A nanobody against the acetyltransferase of pyruvate dehydrogenase

The surface covered by this nanobody was a patch of short strands and connecting loops, largely nonpolar with a few acidic side chains among them. It belonged to a segment of the dihydrolipoyllysine-residue acetyltransferase component of the pyruvate dehydrogenase complex from Bacillota. All structures and outcomes here were computed, and none was checked by experiment.

Target sequence: MPKHGLTMREGTVIKWLKKEGEEVKAGEEVVEIFTGKVNIMITAANEGILKKILVNEGCVAEVGTPIGIIEDIN

Starting nanobody: EVQLLESGGGLVQPGGSLRLSCAASGRTSSIFSIGWFRQAPGKGREFVATINWGSGSTYYGDSVKGRFTISRDNSKNTAYLQMNSLRAEDTAVYYCAATTGITLGGMNEDYVDYWGQGTQVTVSS

Backbone model:
């Protein structure tokens, strides 16, 4: 059974605002998640490229599990 | 590649406060979030808190909500954990943790990319 640092929660991916292969800038919103209570926007911390979407729109994402990969430019 | 260095641990009386620091170095541009886990003797690691590096959003473990506050100073690549109203059960080694992939909410230790060496916090009378 996997270990978790808090009670297992999940959210639904509502919308990816960037496509695979698209450049993202620092502070730019990349994906919208519904947590069962509120919608949250996840932003890129640094400039990069959205290399891979791991959890598609309409699918459930577990807390703490990667849902996408941004490749930094550096 | 990313190195995490914790500081600020020590001995404190119940009801006291401590502030932990986690300084990140190396390829810090790859960091998505920084957070803290703790491990008491004979127990597994417990998620404490995390902060999303881009948005500043914070998430806390249930046992520390309302008592601990995580914050960041991106110009110093440093996260802070302010621990107030400390209790004996907060005694543990506190580990800084960083993730590079986009993640929802808190941290899962199985997907932490970088760990610090840990700093001891002891709360005793």

Residues were numbered sequentially along each chain, without an antibody numbering scheme. In the starting model, the binder's CDR3 loop lay along the target from G64 to I70, while CDR1 met I42, N46 and D72. Every mutation was made in the binder, and each variant was compared with its parent, the best design up to that point.

1. For the T103->G/L104->I variant, the predicted binding affinity held steady. In CDR3, T103 had rested against target G64, T65 and P66, whereas glycine only grazed the surface. Isoleucine at 104 kept the backbone hydrogen bond to target G64 and the contacts with I33 and A61, trading E10 and V63 for G11 and E62. The pair was tolerated, perhaps because that backbone bond survived, and the parent was retained.

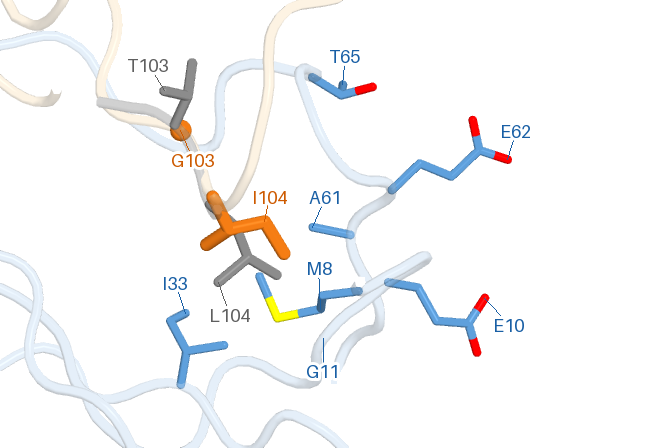
L104->I and T103->G near target E10, G11, I33, A61, E62 and T65, with old side chains in gray, new ones in orange and target residues in blue. The close-ups each come from a single predicted structure, whose polar contacts are dashed; the text counts only contacts that most of the models share.

2. With F32->H, modelled binding was essentially unaffected. The CDR1 phenylalanine had leaned on target I42, and the smaller, more polar histidine only brushed I42, T43 and A45. Loosening this contact cost little, suggesting that it was a minor part of the interface. F32 stayed.

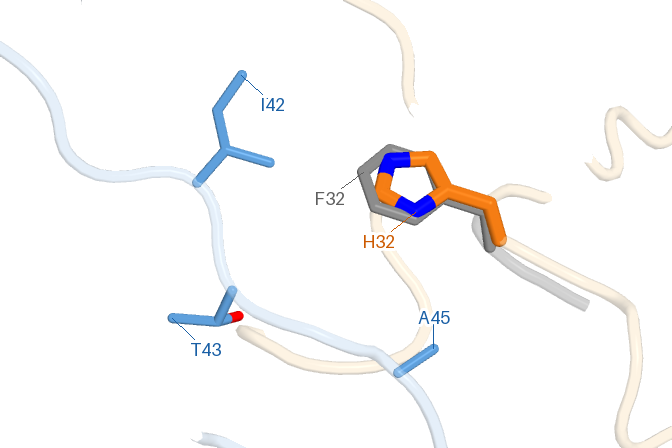
F32->H beside target I42, T43 and A45.

3. The T28->V variant looked like a better binder than the parent in the prediction. Threonine and valine at this CDR1 position both had only a glancing contact with target N46, so the contacts did not explain the gain. Swapping a hydroxyl for a methyl group may have influenced the loop itself. This variant became the parent.

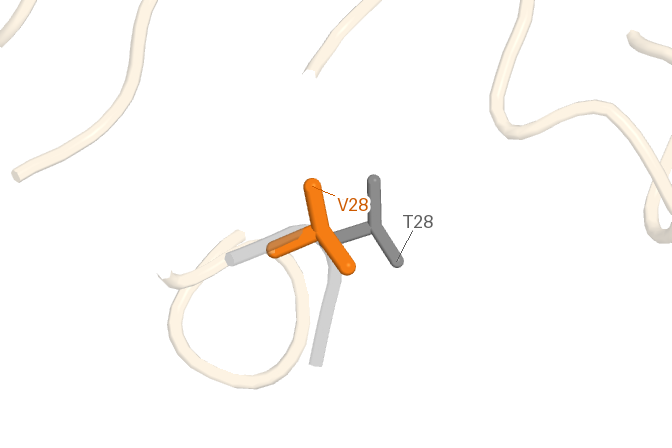
T28->V, with no target residue close enough to be drawn.

4. Carrying N108->D, the binder was predicted to underperform the parent by a wide margin. The CDR3 asparagine had sat against target G64, and with aspartate the complex could not be modelled reliably. The two side chains are nearly the same shape, so the likely problem was the negative charge or the loss of the amide as a hydrogen bond donor. The mutation was dropped.

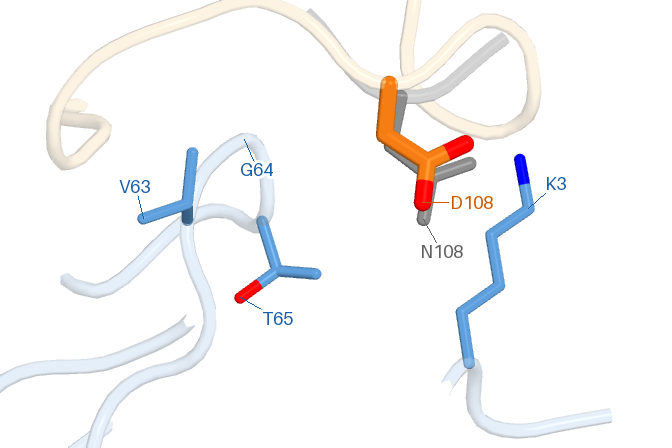
N108->D near target K3, V63, G64 and T65.

5. For the S55->Y variant, the computed affinity declined. Serine in CDR2 had just reached target T43, and the much larger tyrosine managed only light contact with M41 and T43. Meanwhile, the parent's backbone hydrogen bond from binder I31 to target N46 disappeared. The ring may have shifted the neighboring CDR1 while gaining little of its own, and S55 was kept.

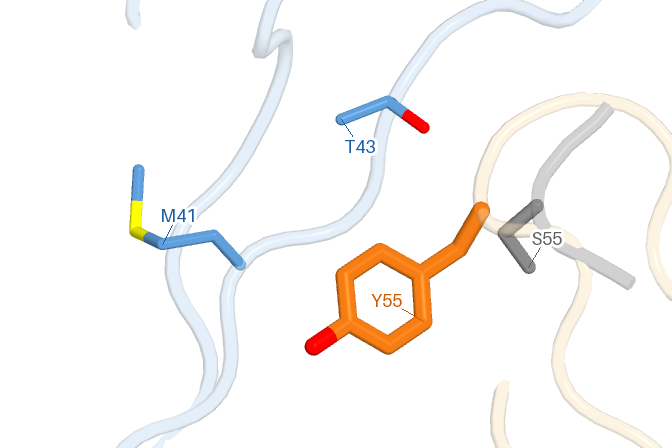
S55->Y next to target M41 and T43.

6. As for L104->R/G105->D, predicted binding suffered. Arginine kept the backbone bond to target G64, added a hydrogen bond to the backbone of A61 and lay along A61, E62 and V63, but it gave up leucine's contacts with E10 and I33. Aspartate at 105 pressed more closely on target V63 than glycine had. Either the lost contacts or a charge against a nonpolar side chain could have been responsible. Neither mutation was kept.

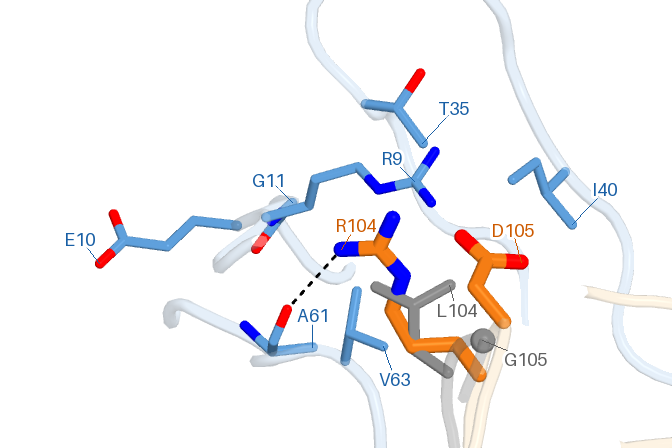
L104->R and G105->D among target R9, E10, G11, I40, A61 and V63.

7. In the model, the S29->D variant looked like a far worse binder than the parent. This CDR1 serine had hydrogen-bonded to target D72 and, through its backbone, to N46. With aspartate, no dependable binding arrangement emerged. A carboxylate cannot normally donate a hydrogen bond as a hydroxyl does, and it would probably repel D72. Serine remained.

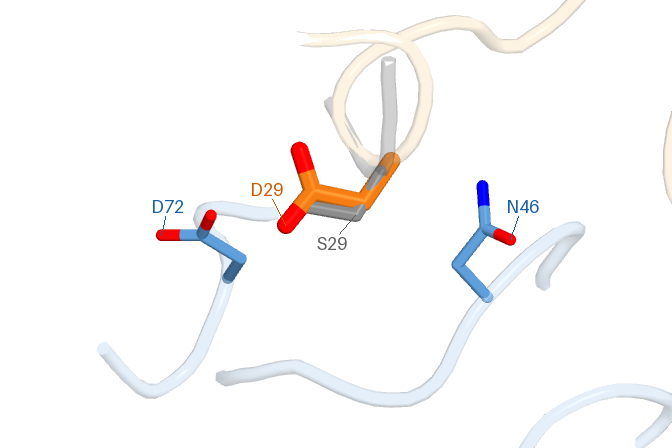
S29->D near target N46 and D72.

8. With S55->N, the binder was expected to perform like the parent. Asparagine skimmed target M41 and T43, much as tyrosine had, but this time no hydrogen bond was lost elsewhere. This CDR2 position seemed to accept a modest polar side chain without profiting from it, so the parent was unchanged.

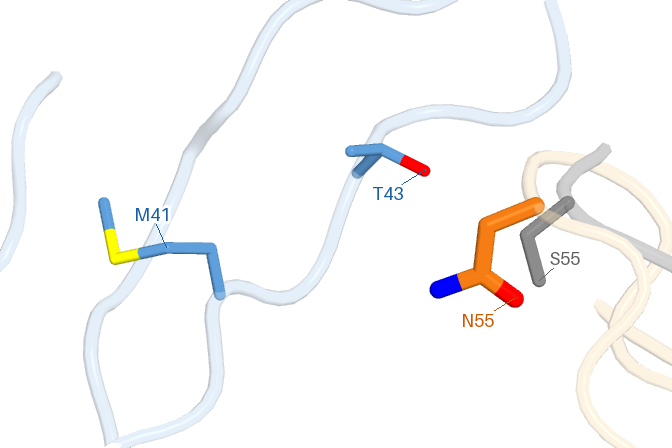
S55->N next to target M41 and T43.

9. For the L104->H variant, the predicted affinity improved greatly. Histidine preserved leucine's contacts with target E10, I33 and V63 and the backbone bond to G64, while also settling against A61 and hydrogen-bonding to its backbone. In CDR1, binder S29 gained closer contact with target D72. Arginine had also bonded to A61, although alongside a second mutation and without E10 and I33, so histidine's advantage plausibly lay in adding the bond while still filling the site. This became the parent.

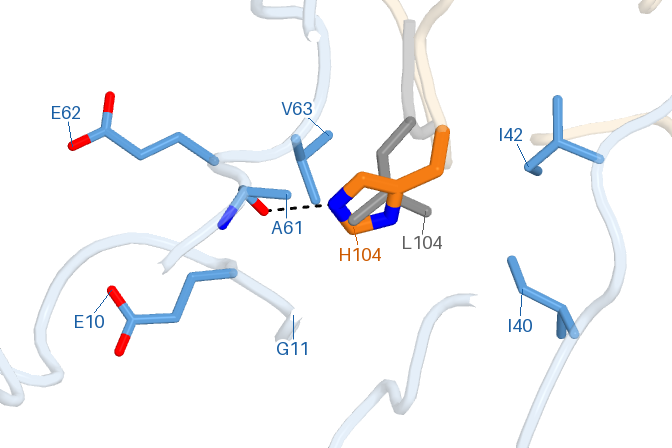
L104->H among target E10, G11, I40, I42, A61, E62 and V63.

10. On combining V28->T/G101->L, computed binding suffered badly. Position 28 still only grazed target N46. In CDR3, leucine lay against target P66 and I69, where glycine had been in faint contact with P66 and G68. Binder H104 gained target E62, but S29 loosened against D72 and T103 lost P66. Leucine may have crowded the loop, although undoing the favorable V28 probably contributed too. Both mutations were discarded.

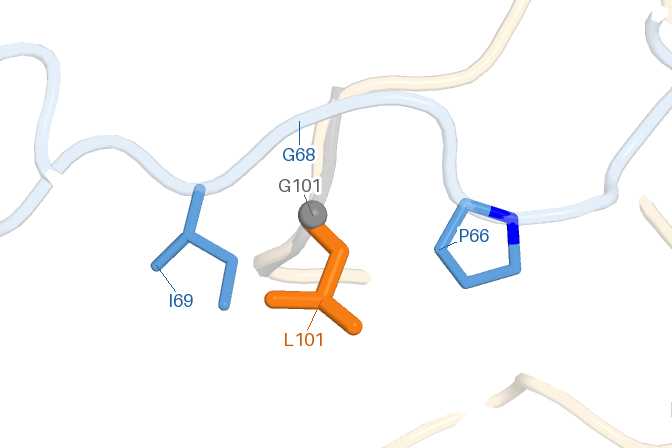
G101->L beside target P66, G68 and I69.

11. The I102->V variant looked like neither a better nor a worse binder than the parent when modelled. Valine maintained this CDR3 position's backbone hydrogen bonds with target I67 and G68 and its contact with I70, but no longer reached W16. Binder H104 picked up target I42. The conserved backbone pairing may have made the shorter side chain tolerable, and I102 was retained.

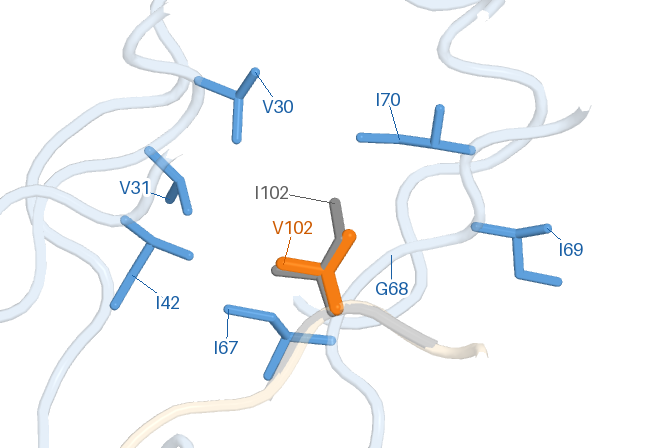
I102->V among target V30, I42, I67, G68 and I70.

12. Given Y111->S, the binder was predicted to fall far short of the parent. The CDR3 tyrosine had covered target T65 and P66, while serine contacted only P66. Aromatic rings stack well against proline, and a small hydroxyl side chain probably could not replace that broad face. The parent stood.

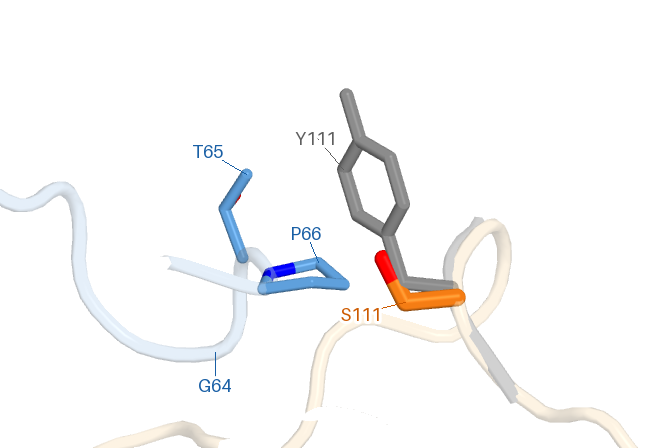
Y111->S near target G64, T65 and P66.

13. For the Y111->Q variant, the expected affinity declined steeply. In place of tyrosine's contacts with target T65 and P66, there was no trustworthy model of the complex. Glutamine is longer than serine and also polar, so the two results together suggested that the ring mattered more than reach or hydrogen bonding. Y111 stayed.

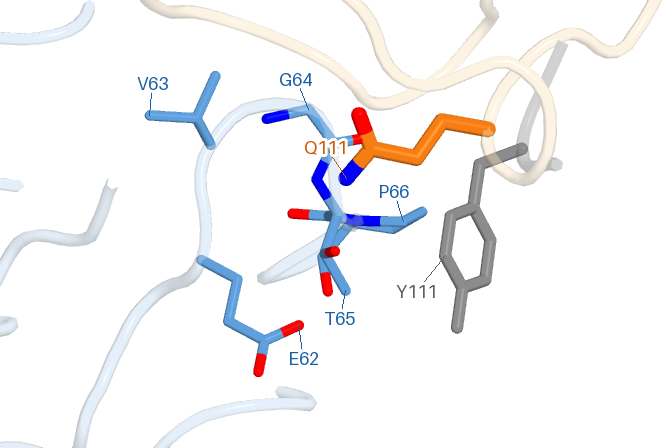
Y111->Q, laid onto the parent's pose, near target E62, V63, G64, T65 and P66.

14. With G101->A, predicted binding improved. The added methyl group turned a faint contact with target P66 into a firm one, although binder T103 lost its own contact with that proline. Alanine may have filled a small gap or stiffened CDR3. Leucine had also reached P66, but in that double mutant S29 had loosened against target D72, which did not happen here. A101 was carried forward.

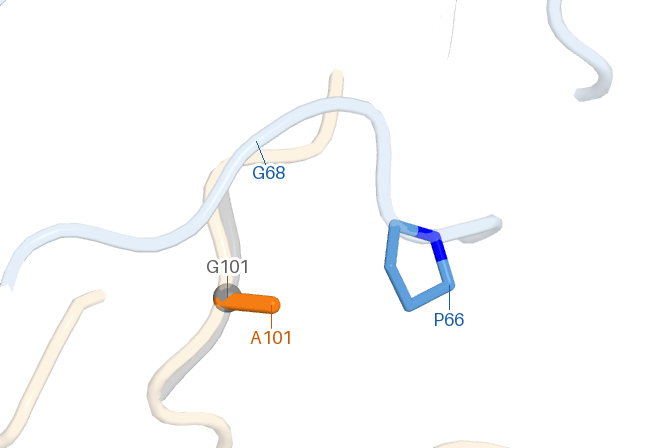
G101->A beside target P66 and G68.

15. The I31->S/T103->A variant looked, by computation, like a much worse binder than the parent. I31 in CDR1 had lightly touched target A45 and N46, and T103 had rested on G64 and T65. With both shortened, the binder could not be placed with confidence. The earlier tolerance of glycine at 103 cast some suspicion on I31->S, but that was in a different parent and neither mutation was tested alone. Both were dropped.

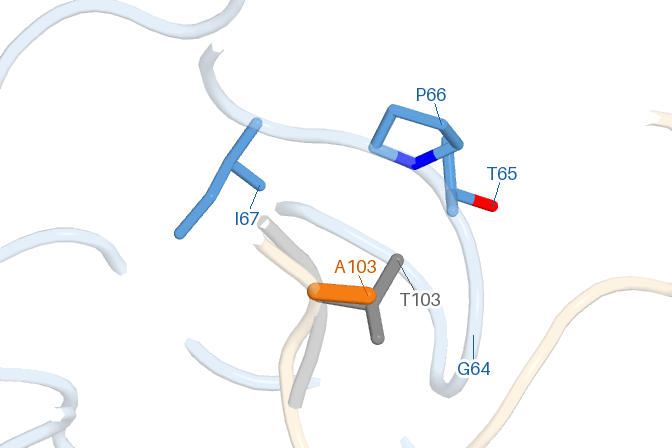
T103->A near target G64, T65, P66 and I67.

16. Bearing I102->L/D110->M, the binder was predicted to outperform the parent. Leucine kept the backbone bonds with target I67 and G68 and the contacts with W16 and I70, and extended to V30 and I42. Binder I31 regained a backbone hydrogen bond to target N46. Neither aspartate nor methionine at 110 in CDR3 touched the target consistently. Fuller hydrophobic contact was a plausible cause, but removing a negative charge could also have helped. Both mutations entered the parent.

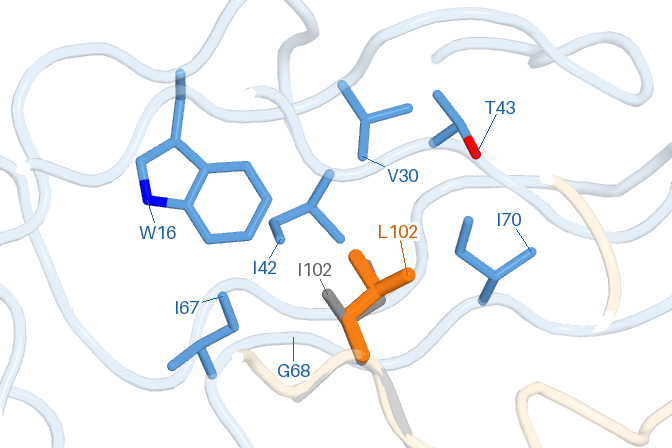
I102->L among target W16, V30, I42, I67, G68 and I70.

17. For the G54->M variant, the modelled affinity declined. Glycine in CDR2 had skirted target T43, A44 and A45, and methionine made firmer contact with A26 and A45. However, binder S29 loosened against target D72, and I31 lost its backbone bond to N46. As with tyrosine at 55, bulk in CDR2 appeared to come at the expense of CDR1. G54 was kept.

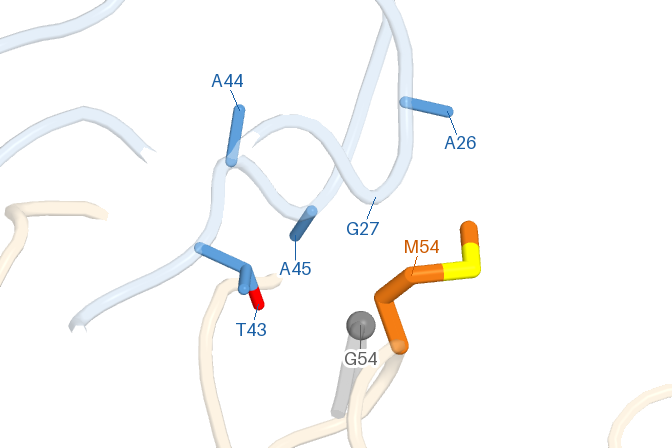
G54->M near target A26, G27, T43, A44 and A45.

18. In the case of V28->P/L102->V, predicted binding suffered. Proline, like valine at 28, scarcely met target N46. Valine at 102 held the backbone bonds with target I67 and G68 but withdrew from W16, V30 and I42, and binder H104 lost close contact with A61. The emptier hydrophobic site could explain the decline, though valine had earlier matched isoleucine there and proline may have constrained CDR1. The parent was retained.

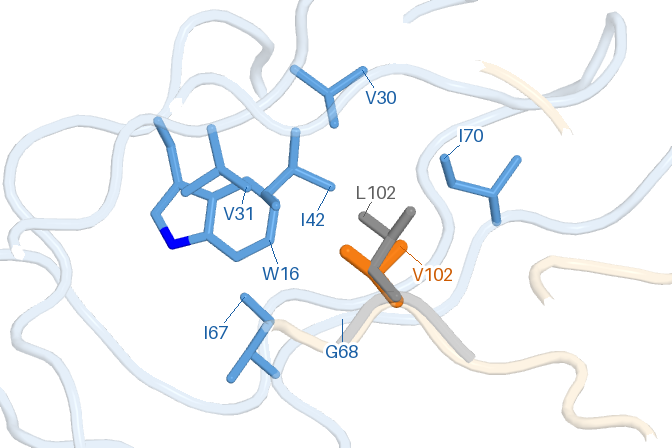
L102->V among target W16, V30, I42, I67, G68 and I70.

The best design overall was variant 16, which differed from the start by T28->V/G101->A/I102->L/L104->H/D110->M. It was predicted to bind far better than the starting nanobody, with a confidently modelled interface that also included a salt bridge from binder R27 to target D72 and a hydrogen bond from binder S29 to target N74.

Final nanobody: EVQLLESGGGLVQPGGSLRLSCAASGRVSSIFSIGWFRQAPGKGREFVATINWGSGSTYYGDSVKGRFTISRDNSKNTAYLQMNSLRAEDTAVYYCAATTALTHGGMNEMYVDYWGQGTQVTVSS

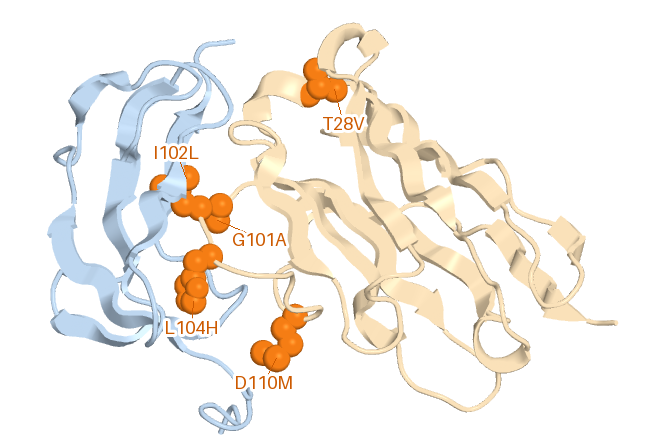
The whole final complex, with the target in pale blue, the binder in pale orange and the side chains that differ from the start as orange spheres.

The predictions favored a CDR3 held by backbone hydrogen bonds, from binder position 102 to target I67 and G68 and from 104 to G64. Position 102 suited an aliphatic side chain, with leucine covering the hydrophobic site around target W16, V30, I42 and I70 most fully, although its benefit was never separated from that of M110. Position 104 did best with histidine, which combined contact with target E10, I33 and V63 with a hydrogen bond to the A61 backbone. Around target T65 and P66, the models preferred a small alanine at binder position 101 and the aromatic ring of Y111. In CDR1, they favored serine at 29 as a partner for target D72 and, for reasons the contacts did not reveal, valine at 28.

The predictions argued against aspartate at binder positions 29 and 108, serine or glutamine at 111, and bulky side chains at 54 and 55. Leucine at 101, proline at 28, arginine at 104 with aspartate at 105, and shortening of 31 and 103 were also disfavored, but only as parts of double mutants. Overall, the models favored added contact with this target where it left the existing CDR1 and CDR3 interactions largely in place.